How can a nanobody grip a protein surface where exposed strand backbone, small nonpolar side chains and acidic groups lie side by side? Polar groups that give up water need new partners, and nonpolar ones need a close fit. The target posing this problem is bL21, a protein of the large subunit of the bacterial ribosome.

Target sequence: MYAVVKTGGKEYKISKGDLVRVEKLEGKVGDQVTLSDVLMVSDEGQVQVGTPFLANTMITGEIVQEIKGKKVLTYKMKRRKNYRRFKGHRQTYTYLKVNDIQTGTME

Starting nanobody sequence: EVQLLESGGGEVQPGGSLRLSCAASGFTFSDYHMSWYRQAPGKQREWVSTIYPSGSTMYAESVKGRFTISRDNAKNTLYLQMSSLRAEDTAVYYCATQIRLGPSASGVRKIYWGQGTLVTVKP

The predicted pose of the binder on its target:
């Protein structure tokens, strides 16, 4: 059984027990969290696809670590003045331990 | 600070009924979906039911048709009406809510739990 979830503008394929690196989540190490933006679930060949999200599915997990990534420079060029602009940016990532994929029947 | 306090648990015969309540504080109750979970002895905590701010509801297949989730936003109280109880419904029942972490459209929320209320269905 696996699901595809959307968080931080990116999509992740996850299964119960996975350690997943995602875009920064607000919260502390040890927080139990849910991901509700589930695009699809596949269970033993049976696939459910959301439009855009499955309302009957939630992913539970725990924040286990936060890591700062490398500094990323954004480069822009303006033609007539031939000047350059650099923006420093630091990516922060969260490691999320996936505990469960929960499904139900909507009424 | 988010606080959830369950009540209404007790002993009941098979086929009986109980109504659980959950008093909530520390957040704007009407803005958040609320859930019931349960944990039987020696088993993992499992989802039971959710009610959304819109009034839409969801149920686990094992309780559909027997349990009814509801809320009273004026009293900041979540309810679970349980009917046709079976021995396999014996568990500690937990009230839960999920509160958005930060301002992003990440779809991630922190789970807050109550301390639980015991429901025992005697054979």
């Amino acid at each position: 059984m696996y699901a595809v979830v959307k968080t931080g503008g990116k999509e992740y394929k996850i299964s119960k027990g996975d350690l997943v690196r995602v875009e920064k989540l607000e919260g502390k190490v040890g927080d139990q969290v849910t991901l509700s933006d589930v695009l699809m679930v596949s269970d033993e060949g049976q696939v459910q696809v959301g439009t855009p999200f499955l309302a009957n599915t939630m992913i539970t997990g725990e924040i286990v670590q936060e890591i700062k990534g490398k500094k990323v420079l954004t480069y822009k060029m303006k033609r007539r003045k031939n000047y350059r602009r650099f923006k420093g940016h630091r990516q922060t990532y969260t490691y999320l331990k996936v505990n469960d994929i929960q499904t139900g029947t909507m009424e | 600070e988010v606080q959830l306090l369950e009540s209404g648990g007790g002993e009941v015969q098979p086929g009986g009924s109980l109504r659980l309540s959950c008093a909530a504080s520390g957040f704007t109750f009407s803005d958040y979906h609320m859930s019931w979970y349960r944990q039987a002895p020696g088993k993992q905590r499992e989802w039971v039911s959710t009610i959304y701010p819109s009034g839409s509801t969801m149920y686990a297949e094992s309780v559909k048709g027997r349990f009814t989730i509801s809320r009273d936003n004026a009293k900041n109280t979540l309810y679970l009406q349980m009917s046709s109880l079976r021995a396999e419904d014996t568990a500690v029942y937990y009230c839960a809510t999920q509160i958005r972490l930060g301002p992003s459209a990440s779809g991630v929320r922190k789970i807050y739990w109550g301390q639980g209320t015991l429901v025992t269905v005697k054979p």

All structures here are computed, and every binding outcome is inferred from them, not measured. Residues are numbered sequentially along each chain, without an antibody numbering scheme.

At the start, the binder's CDR3 loop pairs backbone to backbone with target Gln32, Thr34 and Ser36, while CDR2 and nearby framework residues meet the target's C-terminal stretch. Each step makes a substitution in the template, meaning the best design so far, and is judged against it.

What happens when binder Ala105, in CDR3, is changed to Ser?

Result: The variant is a far better predicted binder and becomes the template. Alanine only grazes target Asp37, whereas serine hydrogen-bonds to target Glu26 through both its hydroxyl and its backbone. The backbone of binder Ser104 also bonds to Glu26, although binder Arg109 loses its bond to target Ser36. The small polar side chain probably helps fasten CDR3 to this acidic loop.

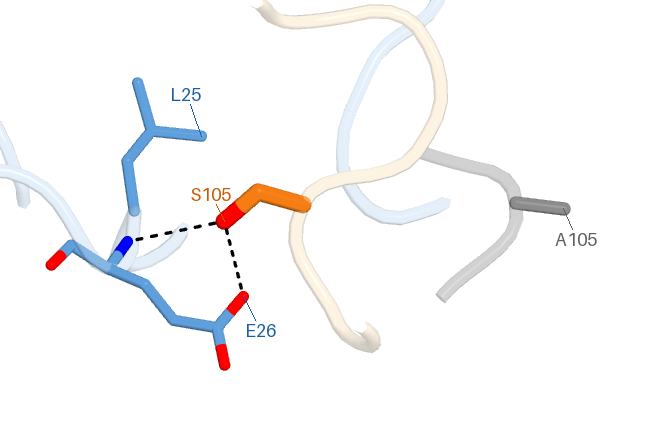
Ala105 to Ser near target Leu25 and Glu26, with the old binder laid onto the new pose, the old side chain gray, the new one orange and target residues blue. These views use one predicted model apiece and draw its polar contacts as dashes; the text follows the consensus of the predictions, so the two can differ.

How does the design fare with Ile111 to Phe, toward the end of CDR3?

Result: It is a far poorer predicted binder, so the template stands. Phenylalanine keeps isoleucine's backbone bond to target Gln32 and its packing against Gln32, Val33 and Thr34, and also reaches Thr60. Contacts appear elsewhere, but binder Gln98 loses its hydrogen bond to target Thr34, and framework Trp47 and Lys64 lose some packing. Fitting the larger ring may disturb the wider interface.

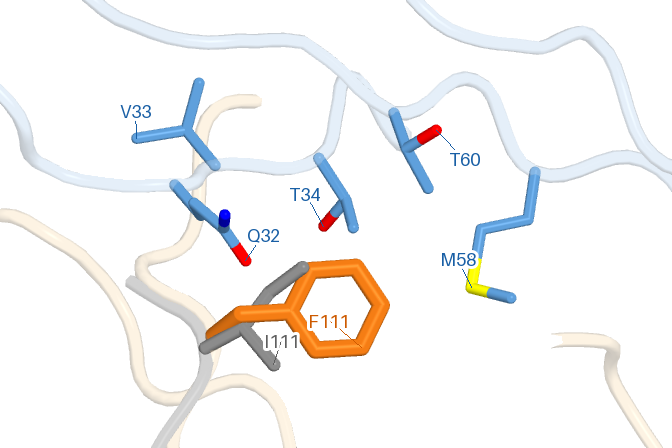
Ile111 to Phe beside target Gln32, Val33, Thr34 and Thr60.

What follows from Lys110 to Phe in CDR3?

Result: This gives a far poorer predicted binder. Lysine lies against target Asp31 and forms a salt bridge with it, which an uncharged ring cannot do. That loss is a plausible cause, but the variant cannot be placed reliably on the target, so its contacts are unknown.

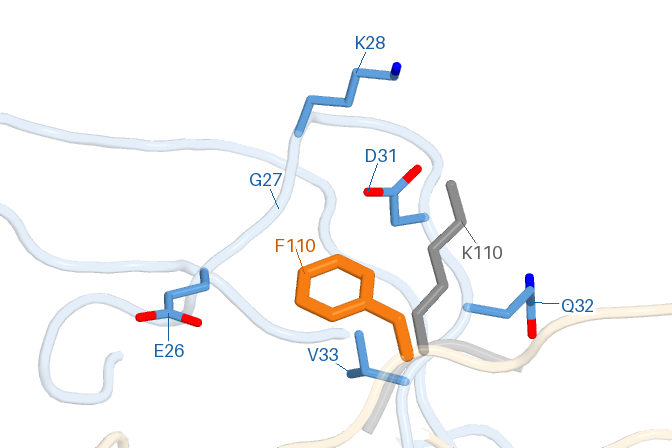
Lys110 to Phe near target Asp31, Gln32 and Val33.

What does Gly107 to Phe do in CDR3?

Result: The variant is a poorer predicted binder. Glycine bonds to target Ser36 through its backbone. Phenylalanine keeps the backbone pairing and adds packing against target Val5, Thr7, Val22 and Leu35, but the nanobody shifts, and framework Tyr37 and Trp47 lose their hold on target Gln102. The local gain seems to come at the expense of the overall fit.

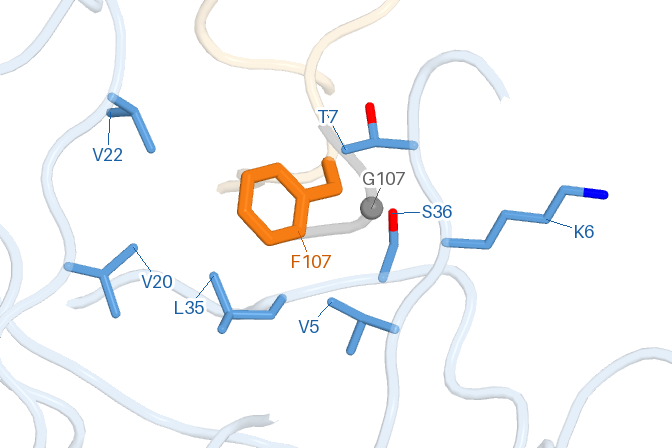
Gly107 to Phe among target Val5, Thr7, Val22, Leu35 and Ser36, with the old binder laid onto the new pose.

How does Arg109 to Asn, in CDR3, compare with the template?

Result: It is a poorer predicted binder. Asparagine retains arginine's backbone bond to target Thr34 and adds side-chain hydrogen bonds to Thr34 and Ser36. However, the backbones of binder Ser104 and Ser105 let go of target Glu26, and binder Tyr37 loses its bond to target Gln102. These losses may outweigh the new bonds.

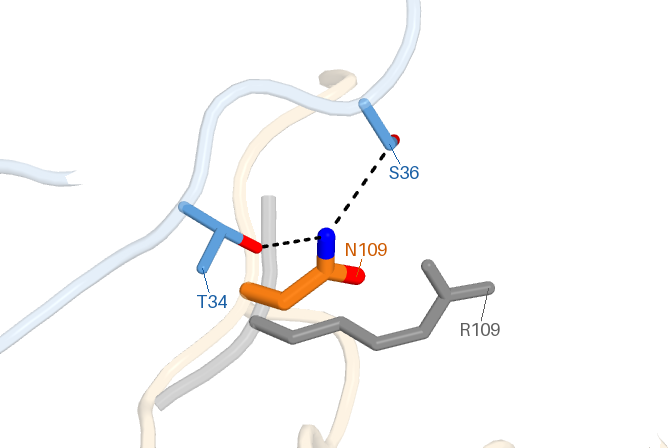
Arg109 to Asn beside target Thr34 and Ser36.

What is the effect of Gly107 to His in CDR3?

Result: The substitution yields a poorer predicted binder. Histidine rests against target Asp37 and hydrogen-bonds to it, but glycine's backbone bonding to target Ser36 disappears, as do bonds from binder Ser104 and Ser105 to target Glu26. Making room for the ring appears to pull the loop off its anchors.

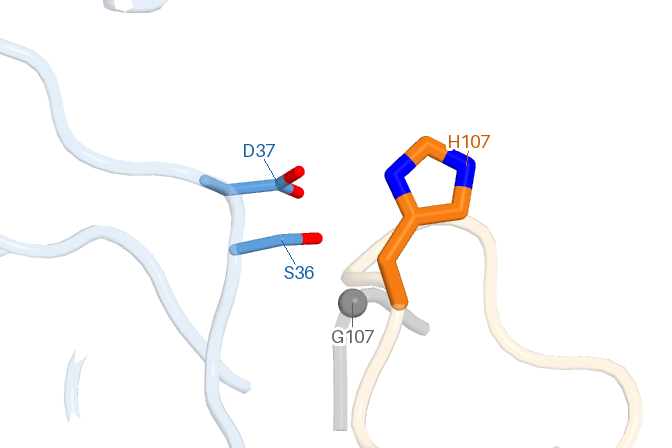
Gly107 to His beside target Ser36 and Asp37.

Where does Leu101 to Lys, earlier in CDR3, leave the design?

Result: It is a far poorer predicted binder, with no dependable pose. In the template, leucine nestles against target Gly27 and Val33. Although acidic residues lie nearby, this spot probably favors a nonpolar side chain, since burying lysine's charge means stripping away its water.

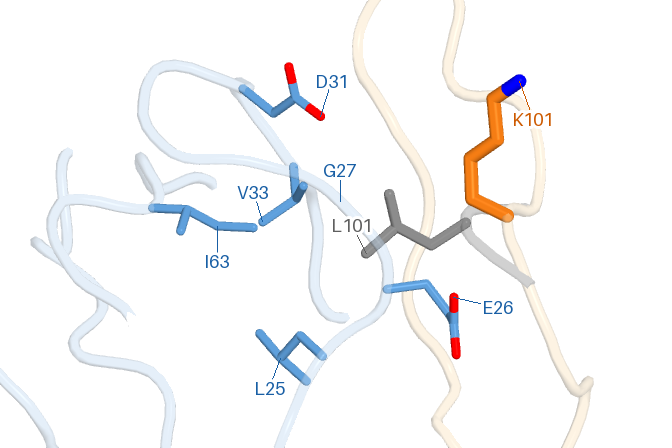
Leu101 to Lys near target Glu26, Gly27, Asp31 and Val33.

What comes of Val108 to Leu in CDR3?

Result: Leucine makes a poorer predicted binder. It touches target Leu25, Val33 and Leu35, as valine does, and extends to Glu26. Meanwhile, binder Ser104 and Ser105 lose hydrogen bonds to that glutamate, suggesting that the longer side chain crowds the neighboring polar contacts.

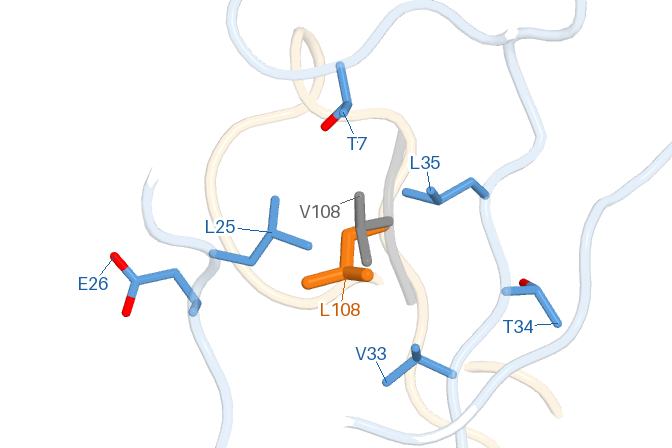
Val108 to Leu among target Leu25, Glu26, Val33 and Leu35.

How does the design respond to Arg109 to Tyr in CDR3?

Result: It is a comparable predicted binder, and the template is unchanged. Tyrosine makes the same backbone bond to target Thr34 as arginine, and neither has a steady side-chain contact. The positive charge therefore seems dispensable here.

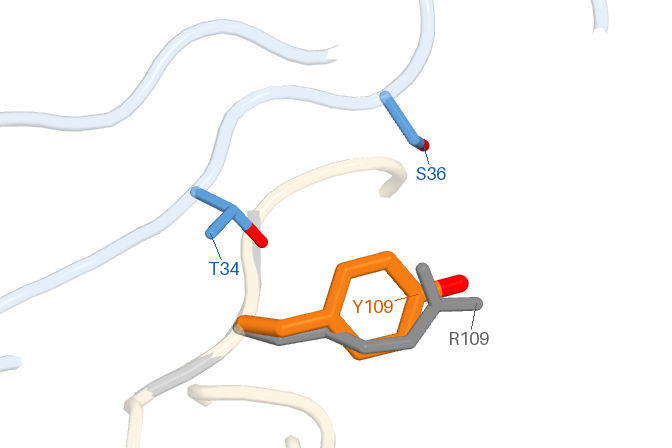
Arg109 to Tyr beside target Thr34 and Ser36.

What happens with Val108 to Thr in CDR3?

Result: The variant is a far poorer predicted binder, and its position on the target is uncertain. Threonine has nearly valine's shape but replaces a methyl group with a hydroxyl. The side chains that valine touches, target Leu25, Val33 and Leu35, offer no hydrogen-bond partner, so polarity is the likely problem.

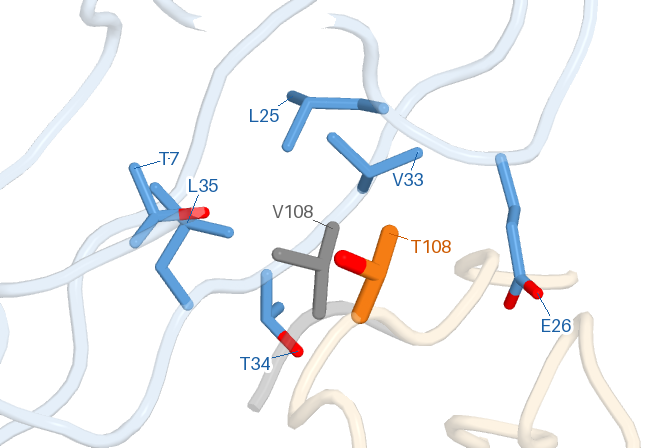
Val108 to Thr near target Leu25, Val33 and Leu35.

What does Arg109 to Ile do in CDR3?

Result: It produces a far poorer predicted binder that cannot be placed with confidence. Arginine's only steady contact is its backbone bond to target Thr34, which isoleucine could in principle keep, so the contacts do not explain the drop. Branching next to the backbone may be awkward here.

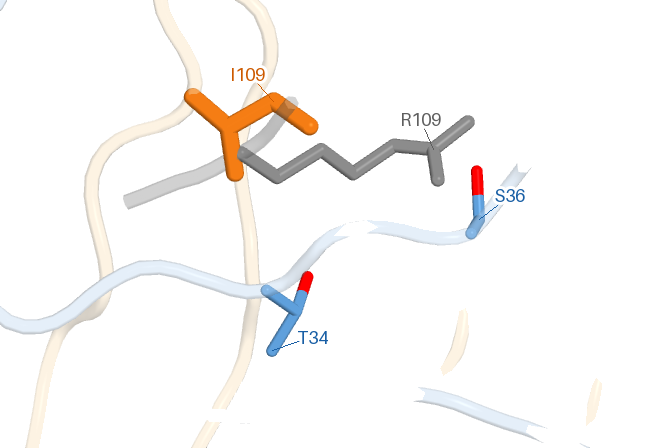
Arg109 to Ile near target Thr34 and Ser36, with the variant laid onto the earlier design's pose.

How does binder Met58 to Gln, in CDR2, turn out?

Result: The design is a poorer predicted binder. Methionine spreads across target Asn56, Gly104, Thr105 and Met106. Glutamine hydrogen-bonds to Asn56 but packs only against Gly104, and framework Trp47 and Lys64 lose nearby packing. An amide bond partner apparently cannot make up for that broad nonpolar coverage.

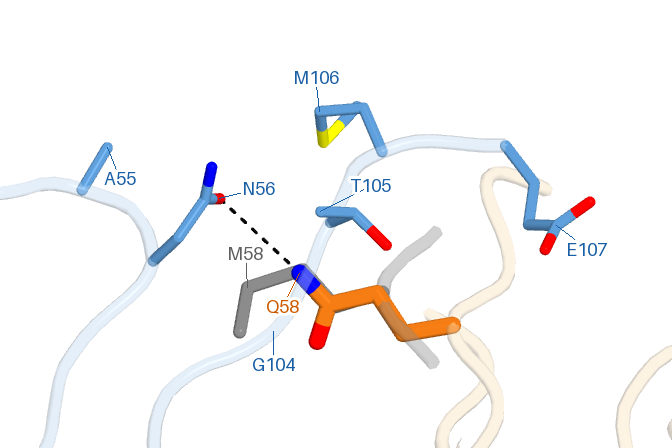
Binder Met58 to Gln among target Asn56, Gly104, Thr105 and Met106.

What follows from Ser106 to Pro in CDR3?

Result: This is a better predicted binder and becomes the template, keeping Ser105. Serine only brushes target Thr7 and Asp37, proline only brushes Asp37, and binder Val108 loses contact with target Leu35. The contacts do not account for the gain, but proline's ring restricts the backbone and may hold the loop in a suitable shape.

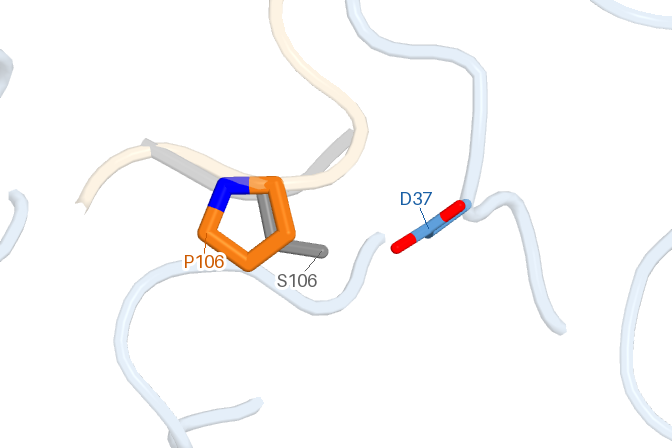
Ser106 to Pro near target Asp37.

What is the effect of Arg109 to Gly in this template's CDR3?

Result: Glycine gives a poorer predicted binder. The backbone bond to target Thr34 survives, while neighboring binder Val108 trades contact with target Val33 for Leu35. Glycine's flexibility may loosen the segment that pairs with the target strand.

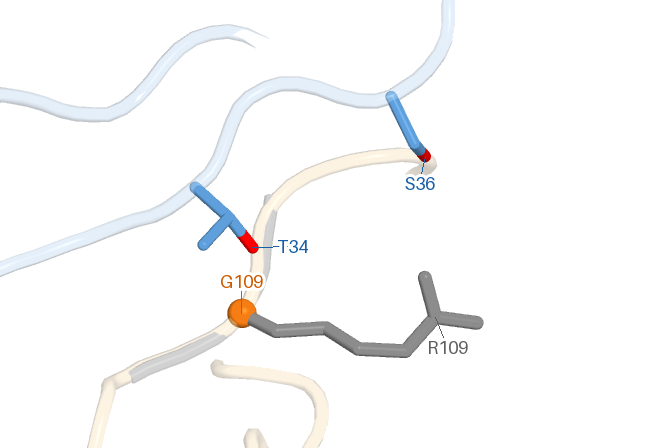
Arg109 to Gly beside target Thr34 and Ser36.

How does the design fare with Gly107 to Leu in CDR3?

Result: It is a far poorer predicted binder. Leucine leans on target Asp37, but the backbone bonding to target Ser36 is gone. Binder Ser105 also loses a bond to target Glu26, and binder Tyr52 leaves target Met106. Taken with phenylalanine and histidine, this suggests that bulk here cannot fit without displacing other contacts.

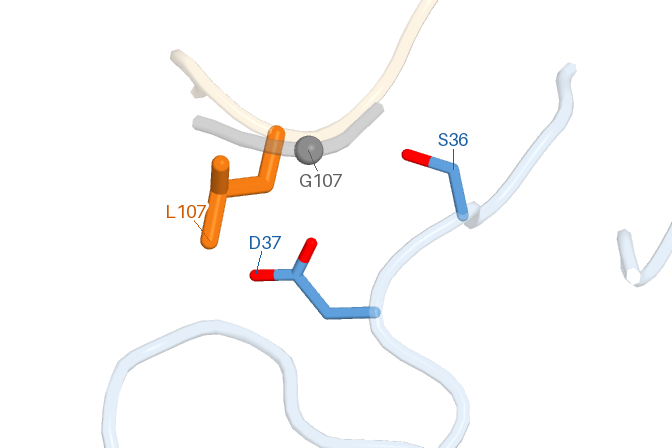
Gly107 to Leu beside target Ser36 and Asp37.

What does Arg109 to Ile do now that CDR3 carries Pro106?

Result: Once again the variant is a far poorer predicted binder, with no reliable pose to show whether the backbone bond to target Thr34 survives. Since tyrosine is tolerated while asparagine, glycine and isoleucine are not, the position may prefer a large side chain with no branch at its first carbon.

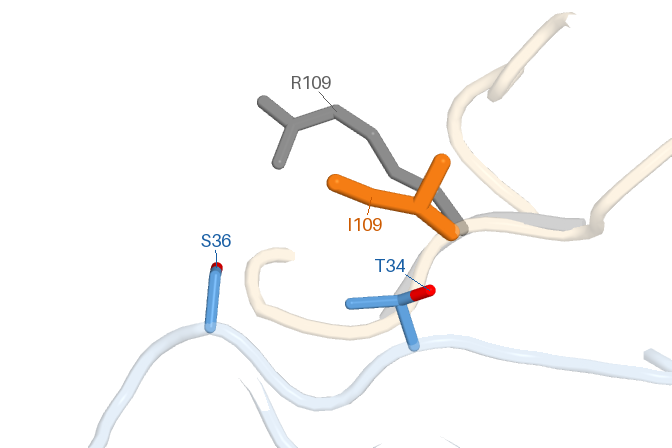
Arg109 to Ile near target Thr34 and Ser36.

What comes of Lys110 to His in CDR3?

Result: The substitution makes a far poorer predicted binder. Histidine still touches target Asp31 but forms no salt bridge, being shorter than lysine and mostly uncharged at neutral pH. Together with the phenylalanine variant, this points to the charge pair as lysine's main contribution.

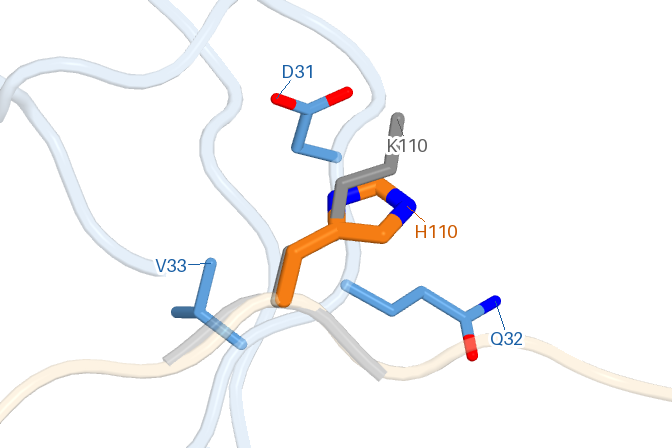
Lys110 to His beside target Asp31, Gln32 and Val33.

How does binder His33 to Ile, in CDR1, compare with the template?

Result: It is a better predicted binder, and Ile33 joins Ser105 and Pro106 in the template. Histidine has no consistent contact with the target. Isoleucine lightly touches the target's Met58, and binder Gln98 now packs against that methionine. A nonpolar neighbor may help these side chains settle together, making the benefit partly indirect.

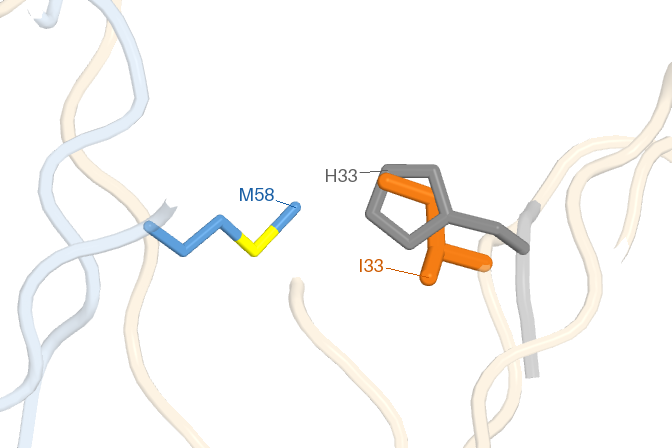
Binder His33 to Ile near target Met58.

What happens with Gly102 to Leu in the binder's CDR3?

Result: The variant is a poorer predicted binder and is set aside. Leucine packs against target Glu26, which glycine scarcely reaches. However, binder Leu101 loses its packing against target Gly27 and Val33, and binder Ser104 loses its backbone bond to Glu26. The added bulk probably displaces its neighbors.

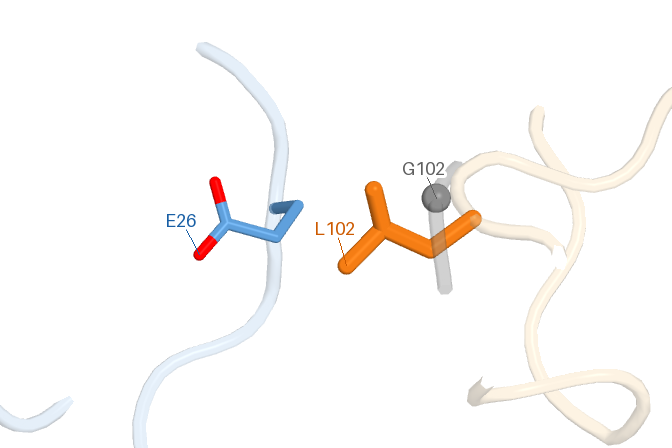
Binder Gly102 to Leu beside target Glu26.

The best design of the series carries His33 to Ile, Ala105 to Ser and Ser106 to Pro. It is a far better predicted binder than the start, and its interface is modelled with confidence.

Final sequence: EVQLLESGGGEVQPGGSLRLSCAASGFTFSDYIMSWYRQAPGKQREWVSTIYPSGSTMYAESVKGRFTISRDNAKNTLYLQMSSLRAEDTAVYYCATQIRLGPSSPGVRKIYWGQGTLVTVKP

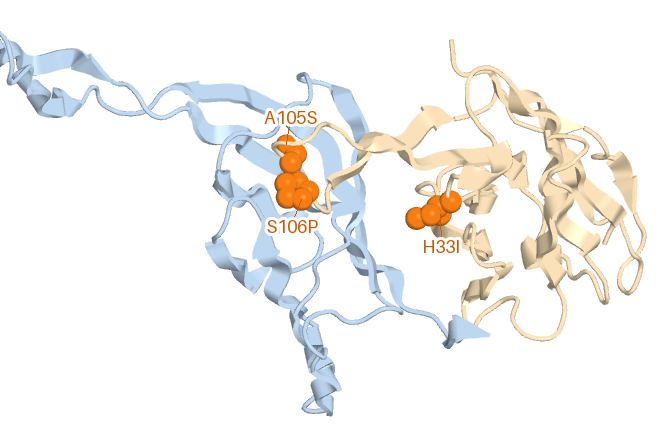
The whole final complex, with the target pale blue, the binder pale orange and the side chains that differ from the start as orange spheres.

Against this target, the predictions favor a CDR3 whose backbone pairs with target Ser36, Thr34 and Gln32 through binder positions 107, 109 and 111. Along that stretch they favor glycine at 107, a compact nonpolar valine at 108, arginine or tyrosine at 109, lysine at 110 to pair with target Asp31, and isoleucine over phenylalanine at 111. Earlier in the loop, they prefer leucine at 101, glycine at 102, a serine at 105 that bonds to target Glu26, and proline at 106. Outside CDR3, nonpolar side chains do better at binder positions 33 and 58, while framework Tyr37 and Trp47 hold target Gln102.

The predictions disfavor removing the charge at binder position 110, adding polarity at 58, 101 or 108, adding bulk at 102, 107, 108 or 111, and placing isoleucine, asparagine or glycine at 109. Above all, they favor preserving the backbone pairing, the salt bridge and the hydrogen bonds to target Glu26 over gaining new contacts at their expense.